# Editing a nanobody against an ANR family regulator

The starting nanobody covers two helices, an adjoining loop and the C-terminal tail of its target, an ANR family transcriptional regulator from Pasteurellaceae. This surface mixes hydrophobic side chains with charged ones. All structures and binding outcomes here are computed predictions, not assay measurements.

Target, possibly one domain of the protein: MNKNINNFNRFKYYSEQAAKNERCGELQDAKEQWAIAELNAPGVKNREWCKYRAKFCERVLSKPF

Starting nanobody: DVQLVESGGGSVQAGGSLRLSCAASGKGFTILKMGWFRQAPGKEREGVAAGVASTGRTYYADSVKGRFTVSLDNAENTVYLQMNSLKPEDTALYYCAAIVTYPDGGYTTDFYKYWGQGTQVTVSS

Predicted structure:
Amino acid sequence: MNKNINNFNRFKYYSEQAAKNERCGELQDAKEQWAIAELNAPGVKNREWCKYRAKFCERVLSKPF
Amino acid sequence: DVQLVESGGGSVQAGGSLRLSCAASGKGFTILKMGWFRQAPGKEREGVAAGVASTGRTYYADSVKGRFTVSLDNAENTVYLQMNSLKPEDTALYYCAAIVTYPDGGYTTDFYKYWGQGTQVTVSS
């Protein structure tokens, strides 16, 4: 398996971008970036947080009320 | 915090129209979604219409589809409800509500945290 984690911290980058977009109200972008952050999460707590925030974004975007 | 103020309610005969407005005021917030809810005497509060600020997507209760139109003015943090072809069963206290976020990192919820005090709509036959 390739252990090149990219010198760039992907979890930190995408989770920070997702949070920034969420706080600015850009929920579609935020949802997508939380999903990418989830795939790169270093542990279960971080992964579940990303999943939870993506679900938040989706609920605001798609629930009728 | 955020304050929501409704206006535009009143009395109208069946078949008439009304336009409700709700302005959100406060500091440092961004609207994610605004909705209209109503409660008639003896009934539970129900969703009427909602708009998602970022996408412009709108949603309606089945009972009002084709008659009501919700719109958001993101620049003015104001939601409108155009109510046409009003029926006596539309008589209710109408509330606006909002889901907001704060750019400075405040925690955001996916439920409506902020509510107006309501504006009465009365439709006579």

Numbering is sequential along each chain, not an antibody scheme. Residues belong to the binder unless marked as the target's. Each mutant is built on, and compared with, the best design so far: the incumbent.

## Mutant 1

Q: In CDR2, V52 touches target L61, while Y59 lies along target S62, K63 and P64 and hydrogen-bonds to the backbone. What are V52→M and Y59→R likely to do to binding?

A: Greatly diminish it, by prediction. M52 adds target V60, but R59 keeps only target P64. The lost hydrogen bonds may matter, though neither edit is isolated.

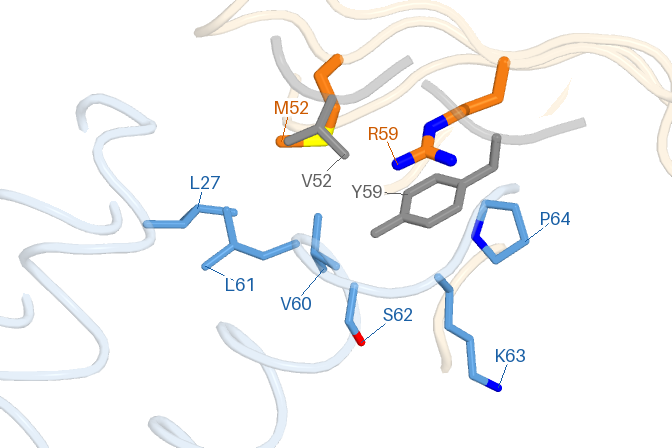
V52→M and Y59→R near target V60 to P64, with old side chains gray, new ones orange and target residues blue. The close-ups each come from a single predicted structure, whose polar contacts are dashed; a bond that most other predictions lack is treated as absent in the text.

## Mutant 2

Q: Y59 lines the target's tail, and the backbone of P103 in CDR3 hydrogen-bonds to target R23. Do Y59→G and P103→S gain or lose predicted affinity?

A: They gain, and both carry forward. The new residues only graze the target, but K33 now engages target F65, and R57 bonds to target L61's backbone. Removing the tyrosine may let the tail settle closer.

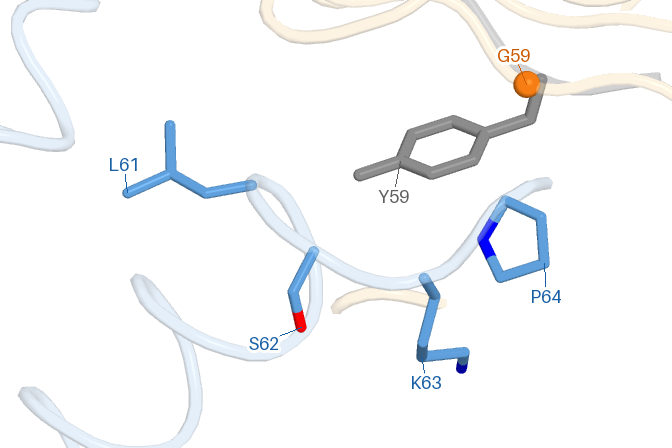
Y59→G beside target L61 to P64.

## Mutant 3

Q: L32 in CDR1 rests against target L27 and F56; G59 skims the target's tail. True or false: L32→Q with G59→T would cost binding.

A: True; the predicted loss is large. Q32 and T59 bond to the backbone of target E22 and P64 respectively, but Q32 leaves target F56. A polar amide probably suits this hydrophobic patch poorly.

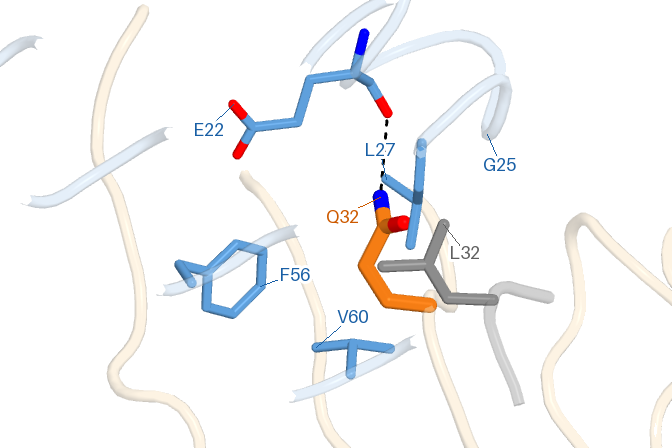
L32→Q near target E22, L27 and F56.

## Mutant 4

Q: In CDR3, T101 touches target R23 and Y102 brushes it. How are T101→P and Y102→F expected to affect binding?

A: They likely enhance it, and join the incumbent. The pose shifts: both residues contact target E22 and R23, and F102 also reaches target A19 and bonds through its backbone to target E22. Proline may stiffen the loop while the ring covers the nonpolar parts of these side chains.

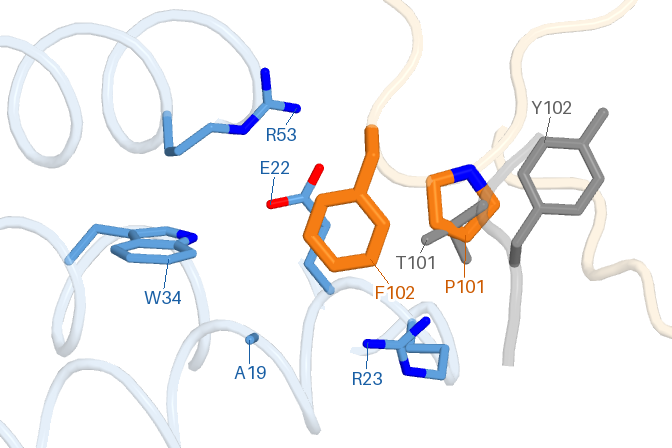
T101→P and Y102→F near target A19, E22 and R23, with the old binder laid onto the new pose.

## Mutant 5

Q: P101 and F102 both lie against target E22 and R23. Does predicted affinity rise or fall with P101→G and F102→L?

A: It falls sharply. Both replacements merely skim target R23, suggesting that a more flexible loop without the ring holds this helix poorly.

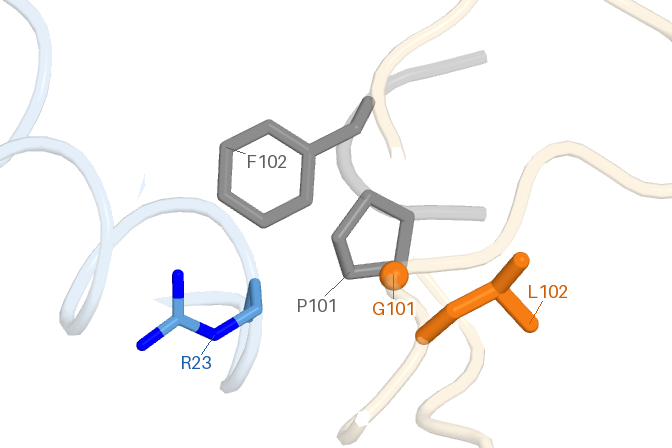
P101→G and F102→L near target R23, with the old binder laid onto the new pose.

## Mutant 6

Q: In CDR1, T30 bonds to the backbone of target R23, and K33 to that of target V60 and K63. True or false: T30→H with K33→L would weaken binding.

A: True, and severely in the prediction, which finds no reliable pose. Leucine cannot replace lysine's side-chain hydrogen bonds, a plausible cause, though H30 may contribute.

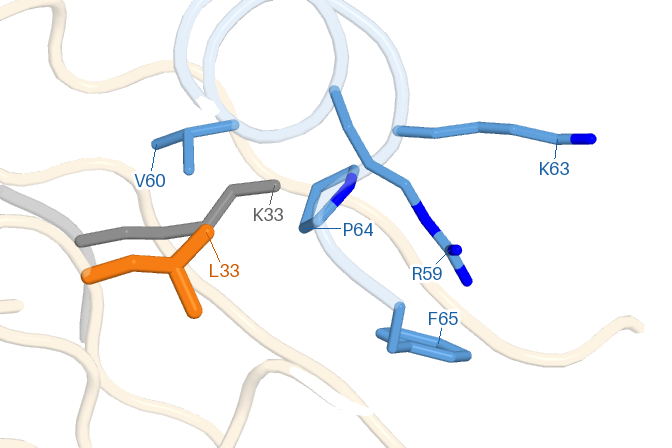
K33→L with target V60, K63 and F65.

## Mutant 7

Q: L32 contacts target L27 and F56, while T109 in CDR3 has no stable contact. What should L32→F and T109→F do to binding?

A: Predicted binding drops steeply. F32 adds target E22 and G25, F109 stays unengaged, and P101 loses target E22 and R23. The larger ring at 32 may crowd CDR3 aside.

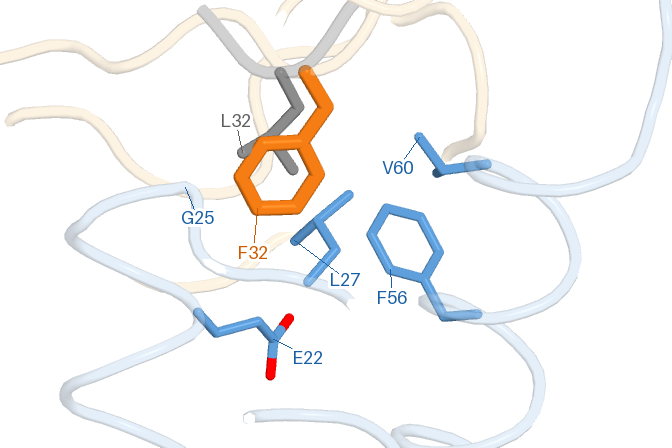
L32→F among target E22, G25, L27 and F56.

## Mutant 8

Q: In CDR3, G105 makes no lasting contact and Y107 touches target Y52. Do G105→Y and Y107→G gain or lose modelled affinity?

A: They gain, and both are kept. G107 lets go, but Y105 lies across target Y52, K55, F56 and R59, with a backbone bond to target Y52. The relocated ring seems to suit this face of aromatics and long basic side chains.

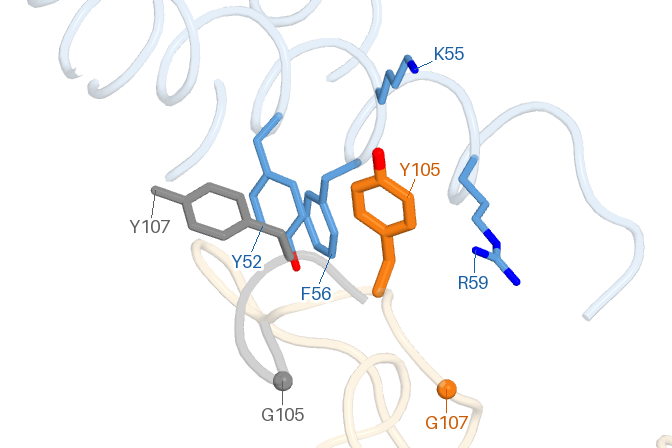
G105→Y and Y107→G near target Y52, K55, F56 and R59, with the old binder laid onto the new pose.

## Mutant 9

Q: P101 and F102 cover target E22 and R23. True or false: P101→V with F102→N would cost affinity.

A: True; predicted affinity is much lower. The pose moves, V101 keeps only target R23, and N102 disengages. A small polar side chain probably cannot replace the ring's broad surface.

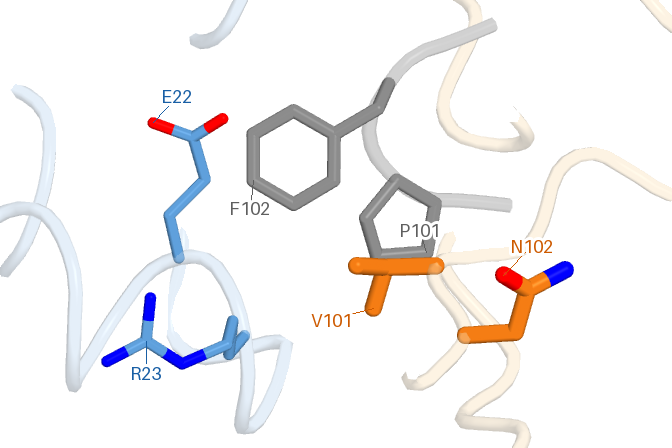
P101→V and F102→N near target E22 and R23, with the old binder laid onto the new pose.

## Mutant 10

Q: K33 bonds to the backbone of target V60 and K63; S103 bonds to target R53 and touches target F56. What are K33→M and S103→L likely to do?

A: Greatly weaken predicted binding. L103 preserves serine's contacts, whereas M33 touches target V60 and P64 without hydrogen bonding. That points to the missing amino group as the likelier cause.

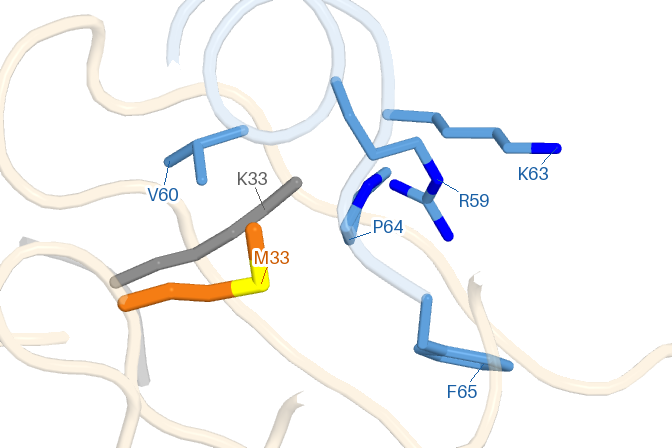
K33→M near target V60, K63 and P64.

## Mutant 11

Q: D104 hydrogen-bonds to target Y52, and Y105 spans target Y52, K55, F56 and R59. Is predicted affinity gained or lost with D104→A and Y105→F?

A: It is lost. Neither replacement holds a steady contact, and F102 leaves target A19 and E22. The carboxylate, the hydroxyl or both may help position the loop.

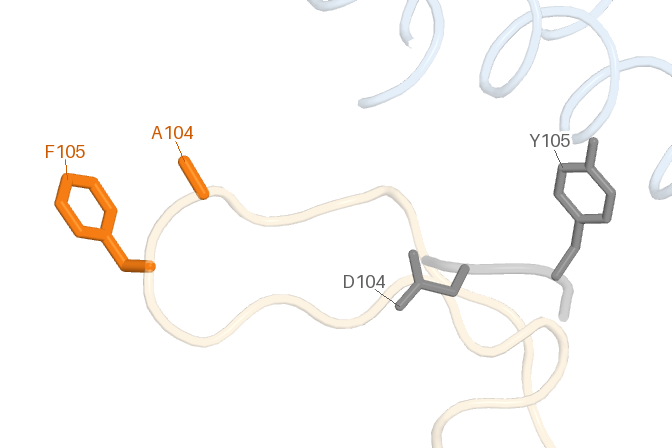
D104→A and Y105→F, with the old binder laid onto the new pose and no target residue near enough to draw.

## Mutant 12

Q: I99 in CDR3 rests on target F56 and V60, and F102 on target A19, E22 and R23. True or false: I99→S with F102→P would reduce binding.

A: True, by a wide predicted margin. S99 only brushes target F56, and P102 moves to target W49 and R53. Serine is probably too small and polar here, and proline lacks a backbone NH to donate.

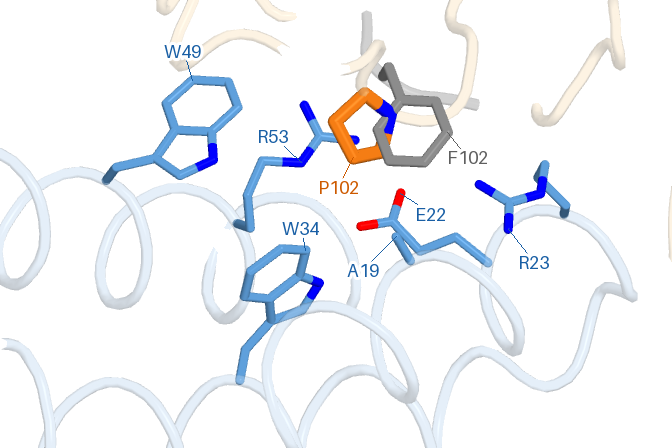
F102→P near target E22, R23, W49 and R53.

## Mutant 13

Q: I99 contacts target F56 and V60; D104 bonds to target Y52. How should I99→N and D104→V affect binding?

A: The prediction is far weaker binding. N99 keeps only target F56, V104 detaches, and F102 slides to target W49 and R53. Both edits plausibly mismatch their sites, one turning polar and the other nonpolar.

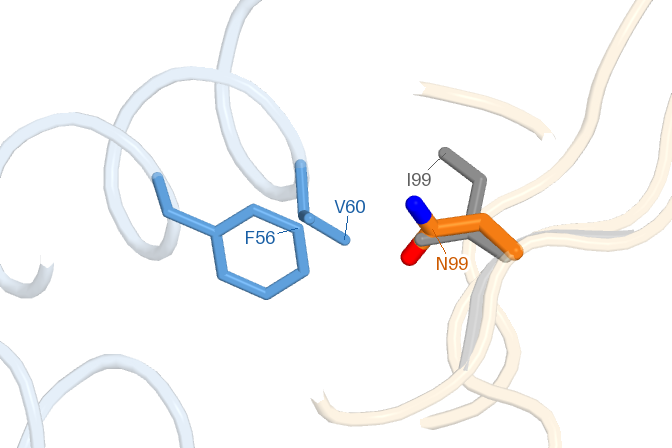
I99→N beside target F56 and V60.

## Mutant 14

Q: F102 covers target A19, E22 and R23, and Y112 in CDR3 touches target F65. Do F102→L and Y112→F raise or lower predicted affinity?

A: They lower it. L102 keeps the backbone bond but misses target A19, while F112 just grazes the target's tail. Even these conservative edits seem to loosen the packing.

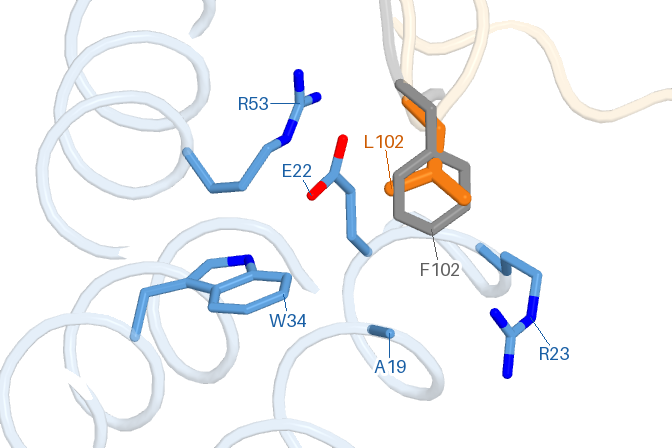
F102→L near target A19, E22 and R23.

## Mutant 15

Q: A50 in CDR2 touches target F65, and D104 bonds to target Y52. True or false: A50→L with D104→S would cost binding.

A: True; the computed loss is large. L50 adds target P64 and S104 retains the bond, so these contacts do not explain it. Crowding or the lost charge may be responsible.

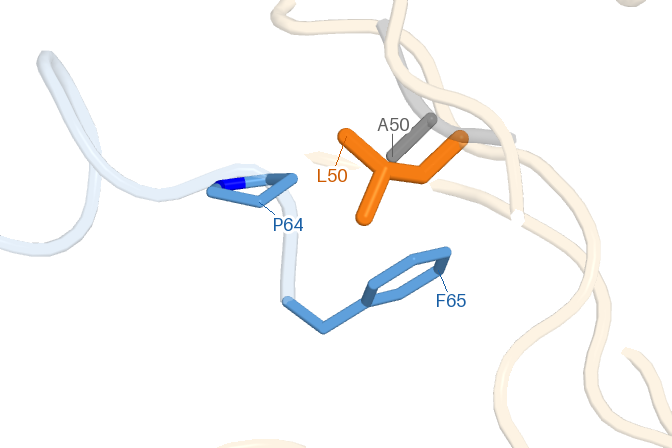
A50→L beside target P64 and F65.

## Mutant 16

Q: S103 engages target R53 and F56, while F111 in CDR3 lies on target F56, R59 and V60. What are S103→Q and F111→E expected to do to binding?

A: Likely diminish it. E111 forms salt bridges with target R59 and K63, but Q103 only skims target R23, and D104 and Y105 release target Y52. The charge pairs apparently fail to offset the lost contacts.

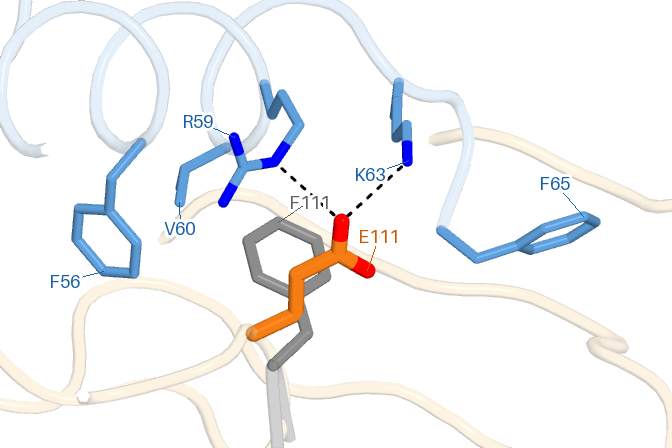
F111→E near target F56, R59, V60 and K63.

## Mutant 17

Q: Y105 spans target Y52, K55, F56 and R59, and Y112 touches target F65. Does predicted affinity improve or decline with Y105→G and Y112→E?

A: It declines steeply, and no dependable pose emerges. Removing both aromatic contacts probably undermines the interface, though their shares cannot be separated.

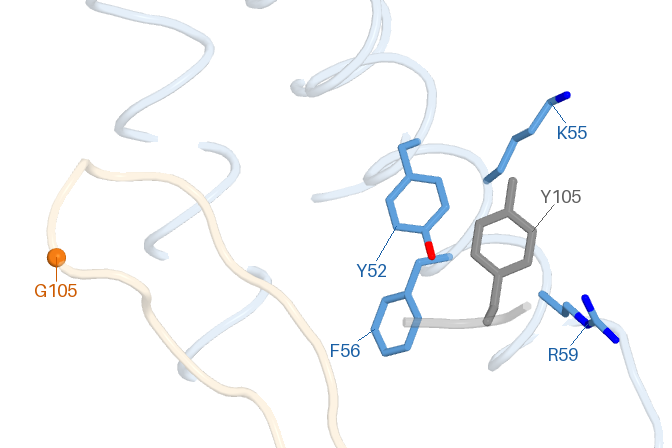
Y105→G near target Y52, K55, F56 and R59, with the variant laid onto the earlier design's pose.

## What the predictions favor

Mutant 8 is the overall best, carrying Y59→G, T101→P, Y102→F, P103→S, G105→Y and Y107→G. It is predicted to bind far better than the start, with a confidently modelled interface.

Final nanobody: DVQLVESGGGSVQAGGSLRLSCAASGKGFTILKMGWFRQAPGKEREGVAAGVASTGRTGYADSVKGRFTVSLDNAENTVYLQMNSLKPEDTALYYCAAIVPFSDYGGTTDFYKYWGQGTQVTVSS

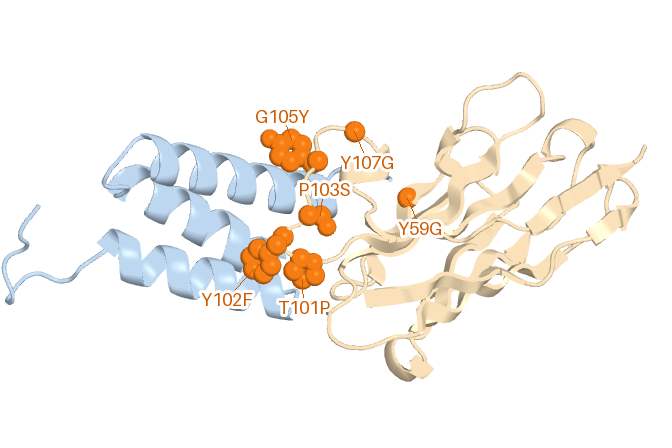
The final complex, with the target pale blue, the binder pale orange and side chains that differ from the start as orange spheres.

Because edits came in pairs, single-position preferences are inferences. The predictions favor hydrophobic cover around target F56, supplied by L32, I99 and F111. On either side, they favor P101 and aromatic F102 against target E22 and R23, and Y105 across target Y52 to R59, supported by small S103 and hydrogen-bonding D104. At the target's tail, they favor K33's amino group for backbone bonds, glycine at 59, and small A50 and aromatic Y112 beside target F65.

They argue against polar residues at 32 or 99, nonpolar replacements for K33, extra bulk at 32 or 50, and giving up the rings at 102, 105 or 111, even in exchange for salt bridges.